Scientist: A lysine in a loop of the target, a bacterial VOC family protein, is surrounded by both chains of this antibody Fv.

The target is: MAQFRFCYFTPLYDETVAFYRDGMGFPLIESWDRHADDRGSLFQAASGIIEVIVRPQGPSSHLWDDRPPQGACMVIEVADVDDTHRRCVARKLPVTQPLTNQSWGHRSFCVREPNGLTLYLFSELSRPLA

The starting design is: VH: QVQLKQSDAELVKPGASVKISCKASGYKFNFNIAHWVKQKPEQGLDWIGYIQVLFGQIKYNEKFKDKVTLTADKSSSTASMHLNSLTSEDSAVYFCKRQFILLEYWGQGTTLTVSS VL: DILMTQSHKFMSTSVGDRVSITCKASQDIDDLLAWYQQKPGRSPKVLIYSASKRYTGVPDRFTGSGSGTDFTLTISNVQSEDLTDYFCQQDYPDPETFGVGTKLELK

Predicted starting complex, target first:
Amino acid sequence: MAQFRFCYFTPLYDETVAFYRDGMGFPLIESWDRHADDRGSLFQAASGIIEVIVRPQGPSSHLWDDRPPQGACMVIEVADVDDTHRRCVARKLPVTQPLTNQSWGHRSFCVREPNGLTLYLFSELSRPLA
Amino acid sequence: QVQLKQSDAELVKPGASVKISCKASGYKFNFNIAHWVKQKPEQGLDWIGYIQVLFGQIKYNEKFKDKVTLTADKSSSTASMHLNSLTSEDSAVYFCKRQFILLEYWGQGTTLTVSS
Amino acid sequence: DILMTQSHKFMSTSVGDRVSITCKASQDIDDLLAWYQQKPGRSPKVLIYSASKRYTGVPDRFTGSGSGTDFTLTISNVQSEDLTDYFCQQDYPDPETFGVGTKLELK
């Protein structure tokens, strides 16, 4: 099955990698570290991939937008949202929406990653029988 | 190597205000939480609250919400705690603790003595 | 607020012994508990996080166990530098709270 990949550049590479690896516990699929301006990491997030790349420095930096992503939210299903929430809170990740049973059938909460992107983390609530 | 340096010991009079600072060096991560903890000469640690250094969110322990104001300066990697209307009950050692996900670092502590 | 109770304020031991320090939470905190060591005049030093995970650089003679409400820090092969204060801390929910500590003393 083809996989969606969301890729972004960050001036906060080490913090962003730690957020996904150690904060969220997302599996690291692949990484490279050729030198300080050529590093990247791929994380498995449910059925998709989050790719984080060092923001280039020096002459080629003008080729990349230095503004953080805006108006975007990553919606990620997790097996146990209560456990995920407990770990996020203990690690003091910035929770921006509290863990709640939503009217649209999710148990969910939101966290903010170092570049200001929102992750929406959820598990499905049981659906009533029709 | 990460180091946290807190401001020097303070001797102040009742009714005054004081600002205790906590500066990180050895790395420049701003995606962290700066906690503050109070320890009186006997045992017992009281959690005062935290500030998220990068985003500025603050959480206070209710016991301290009227005594303490927390601030952070991303550019200098400094977290600060302002204590107002000091009394002898505020005499203690105050620690900052920086939490970066699963990592934590403690400052050396700042002794505050409130004496007439 | 969650009350963290360490039933023994003082414990006597000898170098080379095995000692266990206990901590009880007033409600279920899952595994969200840390153990700290503090020497006189020094800042606290984390030994264990998530109830059982040893912090980087902590000797393997320190082990943590438990979940829910009952937690234990075990020190095997006690060293002279281990004769100091130990306390637990829960870090969820807020406010974070600490045990009053247990002091290990030479028997």

What holds that lysine?

Colleague: Target Lys92 lies against VH Ile33, His35, Tyr50 and Gln99, and forms a salt bridge with VL Glu96. Numbering is sequential along each chain, and residues not introduced by VH or VL belong to the target. All structures and outcomes here are computed, not measured.

Scientist: What does VH p.Phe55Tyr + p.Gln99Thr + p.Ile101Leu do?

Colleague: It is predicted to be very harmful. Originally, VH Phe55 rests on Pro94, Arg112, Pro114 and Gly116, VH Gln99 hydrogen-bonds to the Ala90 backbone, and VH Ile101 meets Ala18, Asp22 and Arg91. The candidate cannot be placed reliably, so no single substitution can be blamed.

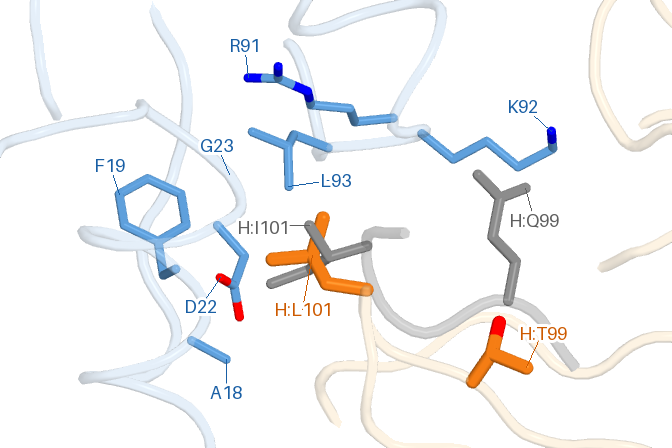
VH p.Ile101Leu + p.Gln99Thr near Ala18, Asp22, Arg91 and Lys92, with old side chains gray, new ones orange and target residues blue. Each close-up shows one of several predicted models, with close polar atoms joined by dashes; only those that persist from model to model count as bonds in the text.

Scientist: And VH p.Ile33Leu + VL p.Tyr92His?

Colleague: Predicted binding is essentially unchanged, and the starting design remains the current lead. VH Leu33 still meets Lys92, and VL His92 still meets Val89. VH His35 and Tyr50 leave Lys92 and VH Gln99 loses its hydrogen bond, though the contacts don't explain why this costs so little.

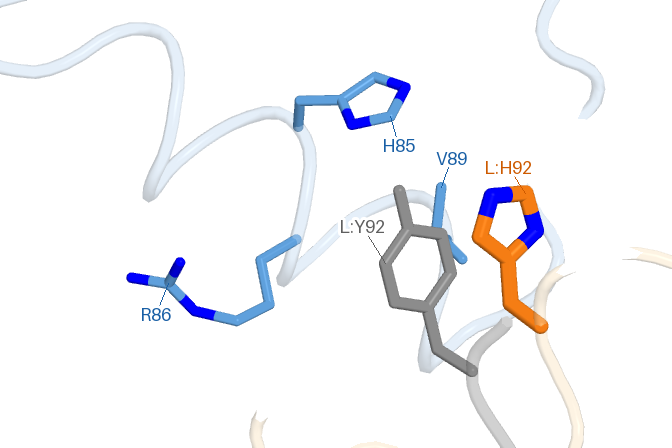
VL p.Tyr92His beside His85, Arg86 and Val89.

Scientist: How about VH p.Phe29Tyr + p.Gln57Glu?

Colleague: It comes out ahead in the prediction and becomes the current lead. VH Tyr29 keeps a ring against Asp14 and Glu15, adding a hydroxyl that may suit their polar surroundings. VH Glu57 brushes Pro94 and Val95, where glutamine had no lasting contact. VL Asp30 also gains a salt bridge to Arg87 while losing its packing on Arg86. Either substitution could be responsible.

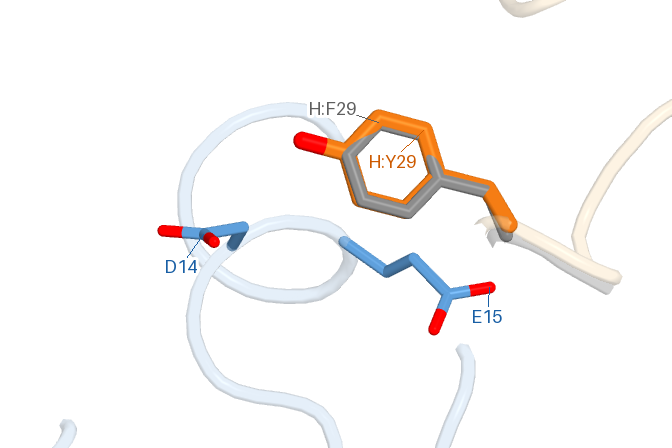
VH p.Phe29Tyr beside Asp14 and Glu15.

Scientist: What happens with VH p.Phe55Leu + VL p.Asp94Tyr?

Colleague: Predicted binding is greatly reduced. VH Leu55 only grazes the stretch from Pro94 to Thr96, whereas the ring covered Pro94, Arg112 and Pro114. VL Tyr94 reaches Val89, replacing a faint touch on Lys92, but VH Phe31 loses Phe19 and Leu93. The lost hydrophobic packing probably outweighs the gain.

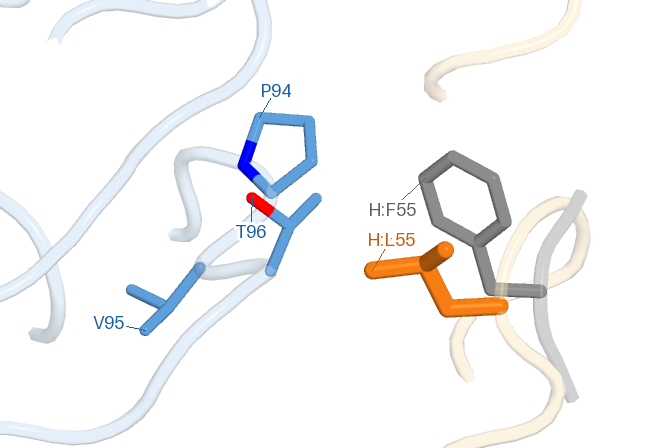
VH p.Phe55Leu near Pro94, Val95 and Thr96, with the old binder laid onto the new pose.

Scientist: And VH p.Leu54Pro?

Colleague: It falls far behind in the prediction. Leucine's contact with Pro114 disappears, VH Phe31 comes off Phe19 and Leu93, and VH His35 leaves Lys92. Proline restricts the backbone, so it may reshape the loop and disturb its neighbours.

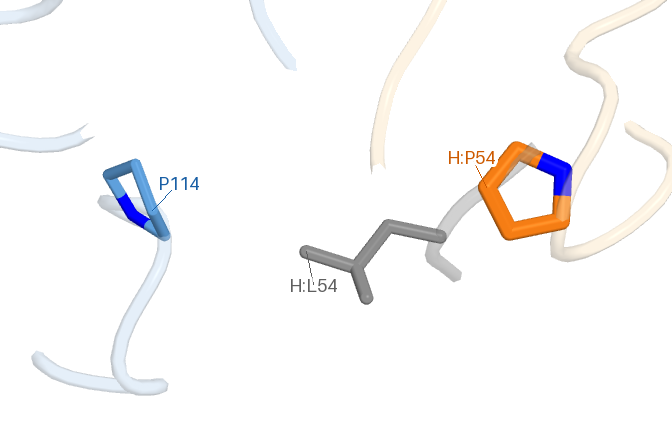
VH p.Leu54Pro with Pro114.

Scientist: What about VL p.Asp30Tyr?

Colleague: Predicted binding is improved, and the substitution is carried forward. The aspartate formed salt bridges with Arg86 and Arg87, but also sat near the negative Asp83. Tyrosine lies against Arg86 instead. Removing the repulsion while adding a broad ring plausibly repays the lost bridges.

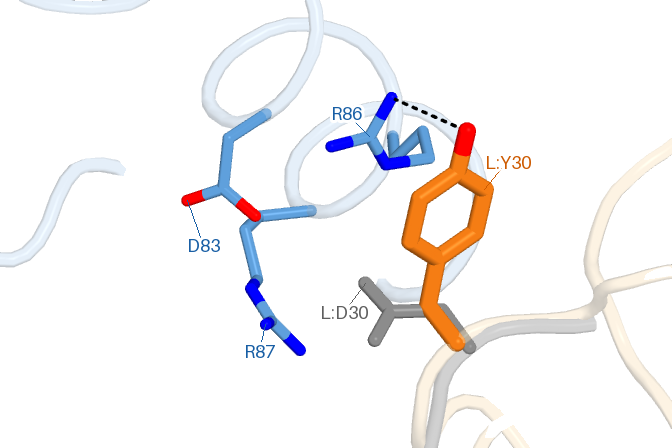
VL p.Asp30Tyr with Asp83, Arg86 and Arg87.

Scientist: How does VH p.Tyr50Asp + p.Ile101Phe fare?

Colleague: It is much less likely to bind, by the model. VH Asp50 gives up the ring's contact with Lys92, and despite its opposite charge may be too short to reach. VH Phe101 gains Phe19, Gly23 and Leu93 but loses Asp22, while VH Phe31 loses Leu93, suggesting that the rings compete for space.

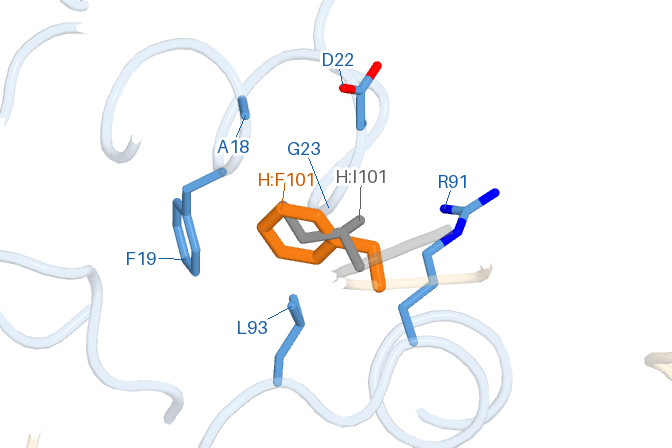
VH p.Ile101Phe among Ala18, Phe19, Gly23, Arg91 and Leu93.

Scientist: And VH p.Phe31Tyr + VH p.Leu102Gly + VL p.Tyr30Ile?

Colleague: The prediction puts it far behind, without a trustworthy pose. In the current lead, VH Phe31 nestles among Glu15, Phe19, Leu93, Pro94 and Pro114, VH Leu102 meets Arg91, and VL Tyr30 meets Arg86. A hydroxyl in that mostly nonpolar pocket could be costly, as could reduced packing on the arginines.

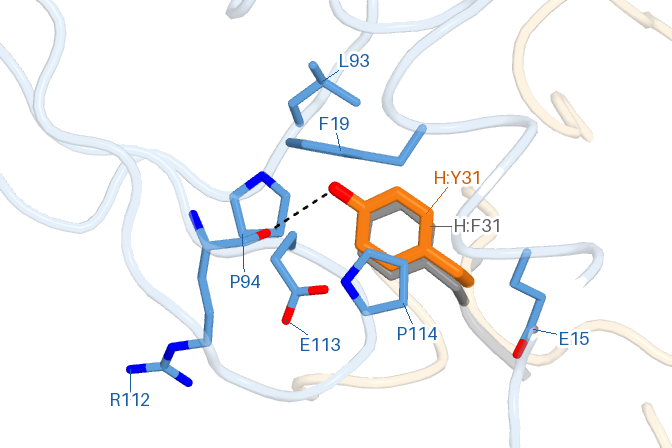
VH p.Phe31Tyr with Glu15, Phe19, Leu93, Pro94 and Pro114.

Scientist: What of VH p.Ile101Asp + VH p.Leu102Asn + VL p.Tyr92Gln?

Colleague: Predicted binding is sharply reduced, and the placement is again uncertain. Polar groups replace the VH side chains that covered Ala18 and Arg91, possibly putting a negative charge beside Asp22. The candidate also removes VL Tyr92, which hydrogen-bonds to His85 and lies along His85, Arg86 and Val89. Any of these may contribute.

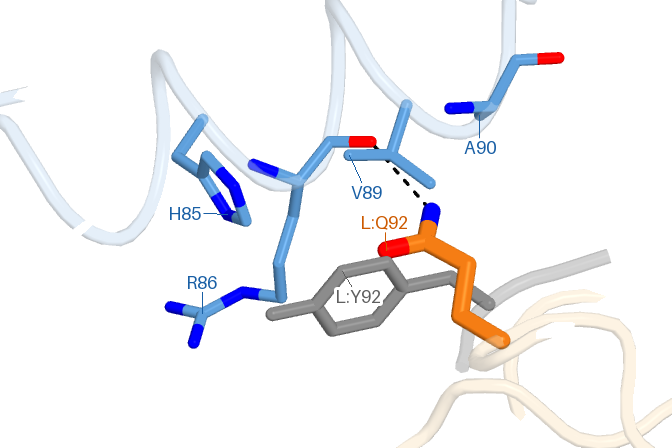
VL p.Tyr92Gln near His85, Arg86, Val89 and Ala90.

Scientist: What does VH p.Tyr29Asn do?

Colleague: It is predicted to be harmful. Asparagine keeps Glu15 but trades Asp14 for Leu12, and VH Phe31 loses Leu93. A ring, whether phenylalanine or tyrosine, probably covers this helix surface better than a small amide.

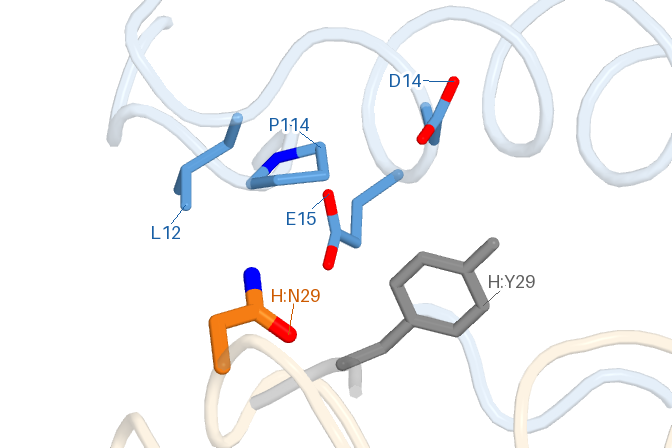
VH p.Tyr29Asn with Leu12, Asp14 and Glu15.

Scientist: And VH p.Phe55Ile + VL p.Leu32Tyr?

Colleague: By the model, binding becomes far less likely. VL Tyr32 extends leucine's Arg86 contact to Arg87 and Ala90, and hydrogen-bonds to the Arg87 backbone. However, VH Ile55 merely skims Pro94, abandoning Arg112, Pro114 and Gly116, and VH Phe31 loses Phe19 and Leu93. This echoes leucine at VH 55, though neither substitution appears alone.

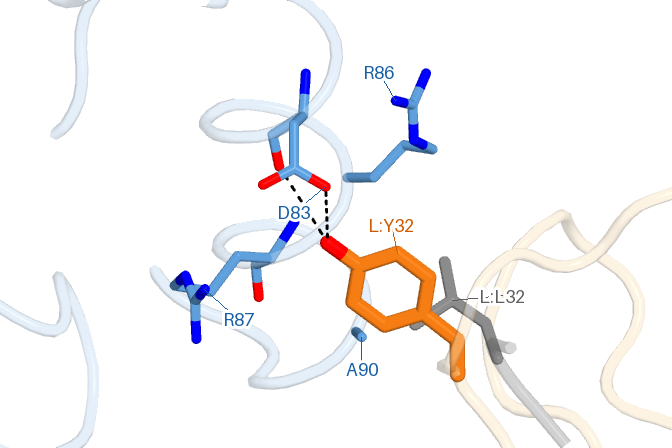
VL p.Leu32Tyr beside Arg86, Arg87 and Ala90.

Scientist: How about VH p.His35Pro + VH p.Tyr50Met + VL p.Glu96Gln?

Colleague: The combination is predicted to be strongly harmful. All three original residues engage Lys92. Now both VH positions lose contact, and neutral VL Gln96 offers a glancing touch instead of a salt bridge. VH Gln99 also loses its bond to Ala90. Dismantling the lysine's enclosure is the likely cause.

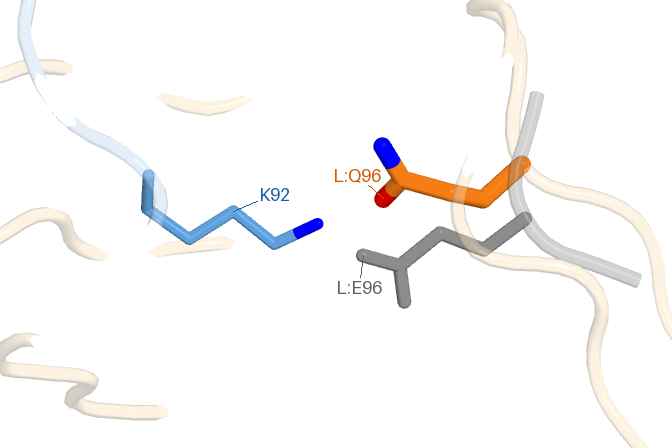
VL p.Glu96Gln with Lys92.

Scientist: What happens with VH p.Glu57Asp + p.Leu102Ala?

Colleague: It comes out behind in the prediction. In the current lead, VH Glu57 forms a salt bridge with Arg112, and aspartate preserves it. VH Ala102 no longer reaches Arg91, making the missing leucine the likelier explanation.

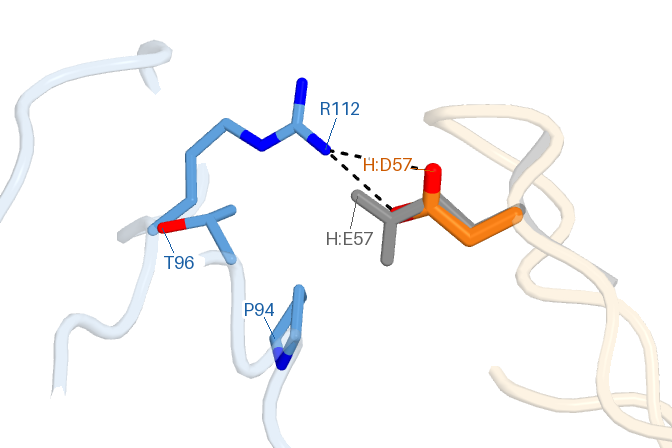
VH p.Glu57Asp near Pro94, Thr96 and Arg112.

Scientist: And VH p.Phe31Ile + p.Leu102Thr?

Colleague: Predicted binding is reduced. VH Thr102 retains Arg91, but VH Ile31 makes no stable contact with the pocket that phenylalanine filled. VH Gln52 and Phe55 also lose Pro94, and VH Leu54 loses Pro114, so the ring may help seat the neighbouring loop.

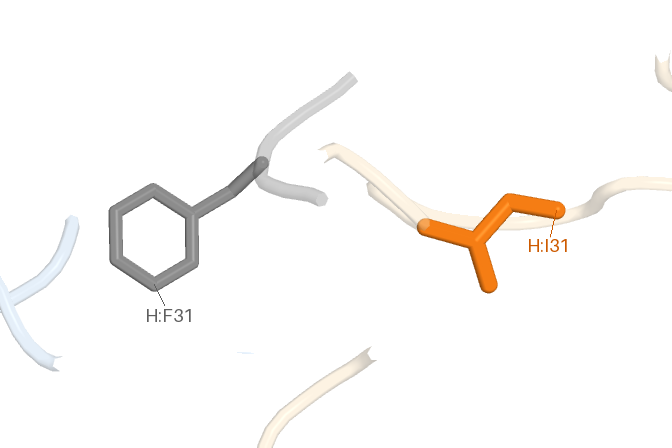
VH p.Phe31Ile, with the old binder laid onto the new pose and no target residue close enough to draw.

Scientist: What about VH p.Asn30Thr + VH p.Ile33Thr + VL p.Asp91Asn?

Colleague: It is predicted to be helpful and becomes the current lead. Each position keeps its partner: VH Thr30 has a backbone hydrogen bond to Glu15, VH Thr33 meets Lys92, and VL Asn91 meets Ala90. VH Phe31 gains a backbone hydrogen bond to Glu15, perhaps reflecting a better-seated loop, but no substitution can be credited individually.

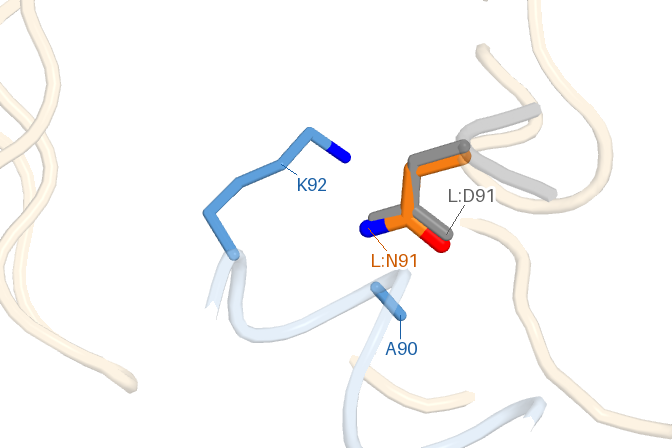
VL p.Asp91Asn beside Ala90 and Lys92.

Scientist: How does VH p.Phe100His + VL p.Leu32Glu fare?

Colleague: It is less likely to bind, by the model. VH His100 keeps Glu15 but loses Ala18. VL Glu32 retains Arg86 and adds Ala90 without forming a salt bridge, while VL Tyr92 loses its hydrogen bond to His85. Nonpolar packing may serve better here than added polarity.

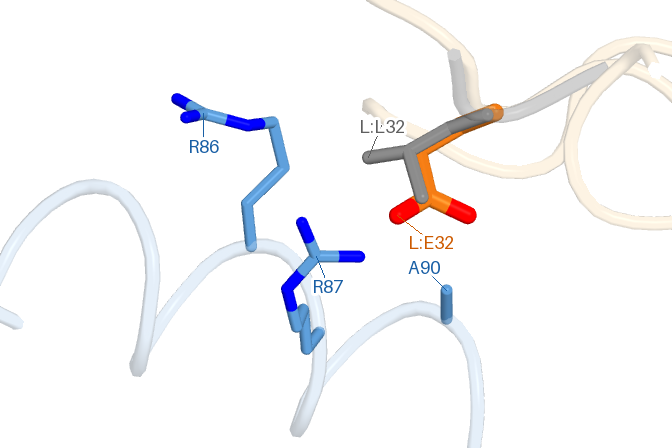
VL p.Leu32Glu with Arg86, Arg87 and Ala90.

Scientist: Which design is best overall?

Colleague: The current lead, which is far ahead of the start in the prediction. It carries VH p.Phe29Tyr + p.Asn30Thr + p.Ile33Thr + p.Gln57Glu and VL p.Asp30Tyr + p.Asp91Asn.

Its sequence is: VH: QVQLKQSDAELVKPGASVKISCKASGYKYTFNTAHWVKQKPEQGLDWIGYIQVLFGEIKYNEKFKDKVTLTADKSSSTASMHLNSLTSEDSAVYFCKRQFILLEYWGQGTTLTVSS VL: DILMTQSHKFMSTSVGDRVSITCKASQDIYDLLAWYQQKPGRSPKVLIYSASKRYTGVPDRFTGSGSGTDFTLTISNVQSEDLTDYFCQQNYPDPETFGVGTKLELK

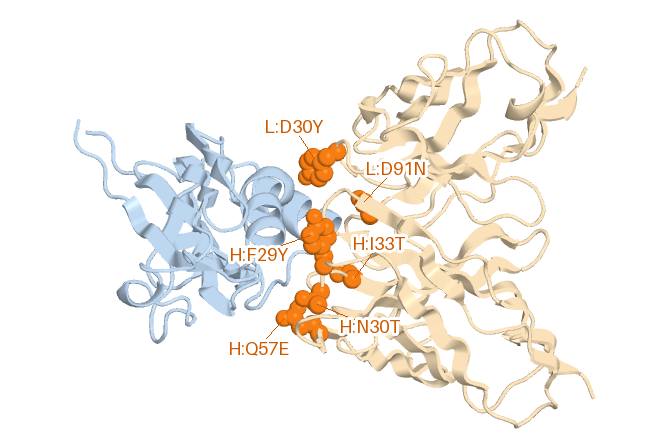
The final complex, with the target pale blue, the binder pale orange and side chains that differ from the start as orange spheres.

Scientist: So what does this target want from a binder?

Colleague: The predictions favor enclosing Lys92, with the rings of VH His35 and Tyr50 alongside it, an acid at VL 96, and VH Gln99 bonded to the nearby backbone. They favor phenylalanine at VH 31 for the Phe19 and Leu93 pocket and at VH 55 over Pro94 and Pro114, supported by VH Leu54. Hydrophobic side chains at VH 100 to 102 cover Ala18 and Arg91. Tyrosines suit the charged helix surfaces: VH 29 at Asp14 and Glu15, VL 30 at Arg86, and VL 92 at His85.

They argue against proline at VH 54, a small amide at VH 29, and an acid at VL 30 near Asp83. Less certainly, because those substitutions come in groups, they discourage replacing the central phenylalanines, stripping away the lysine's partners, or making VH 100 to 102 smaller or more polar. New contacts elsewhere do not rescue predicted binding in candidates where VH Phe31 loses hold of its pocket.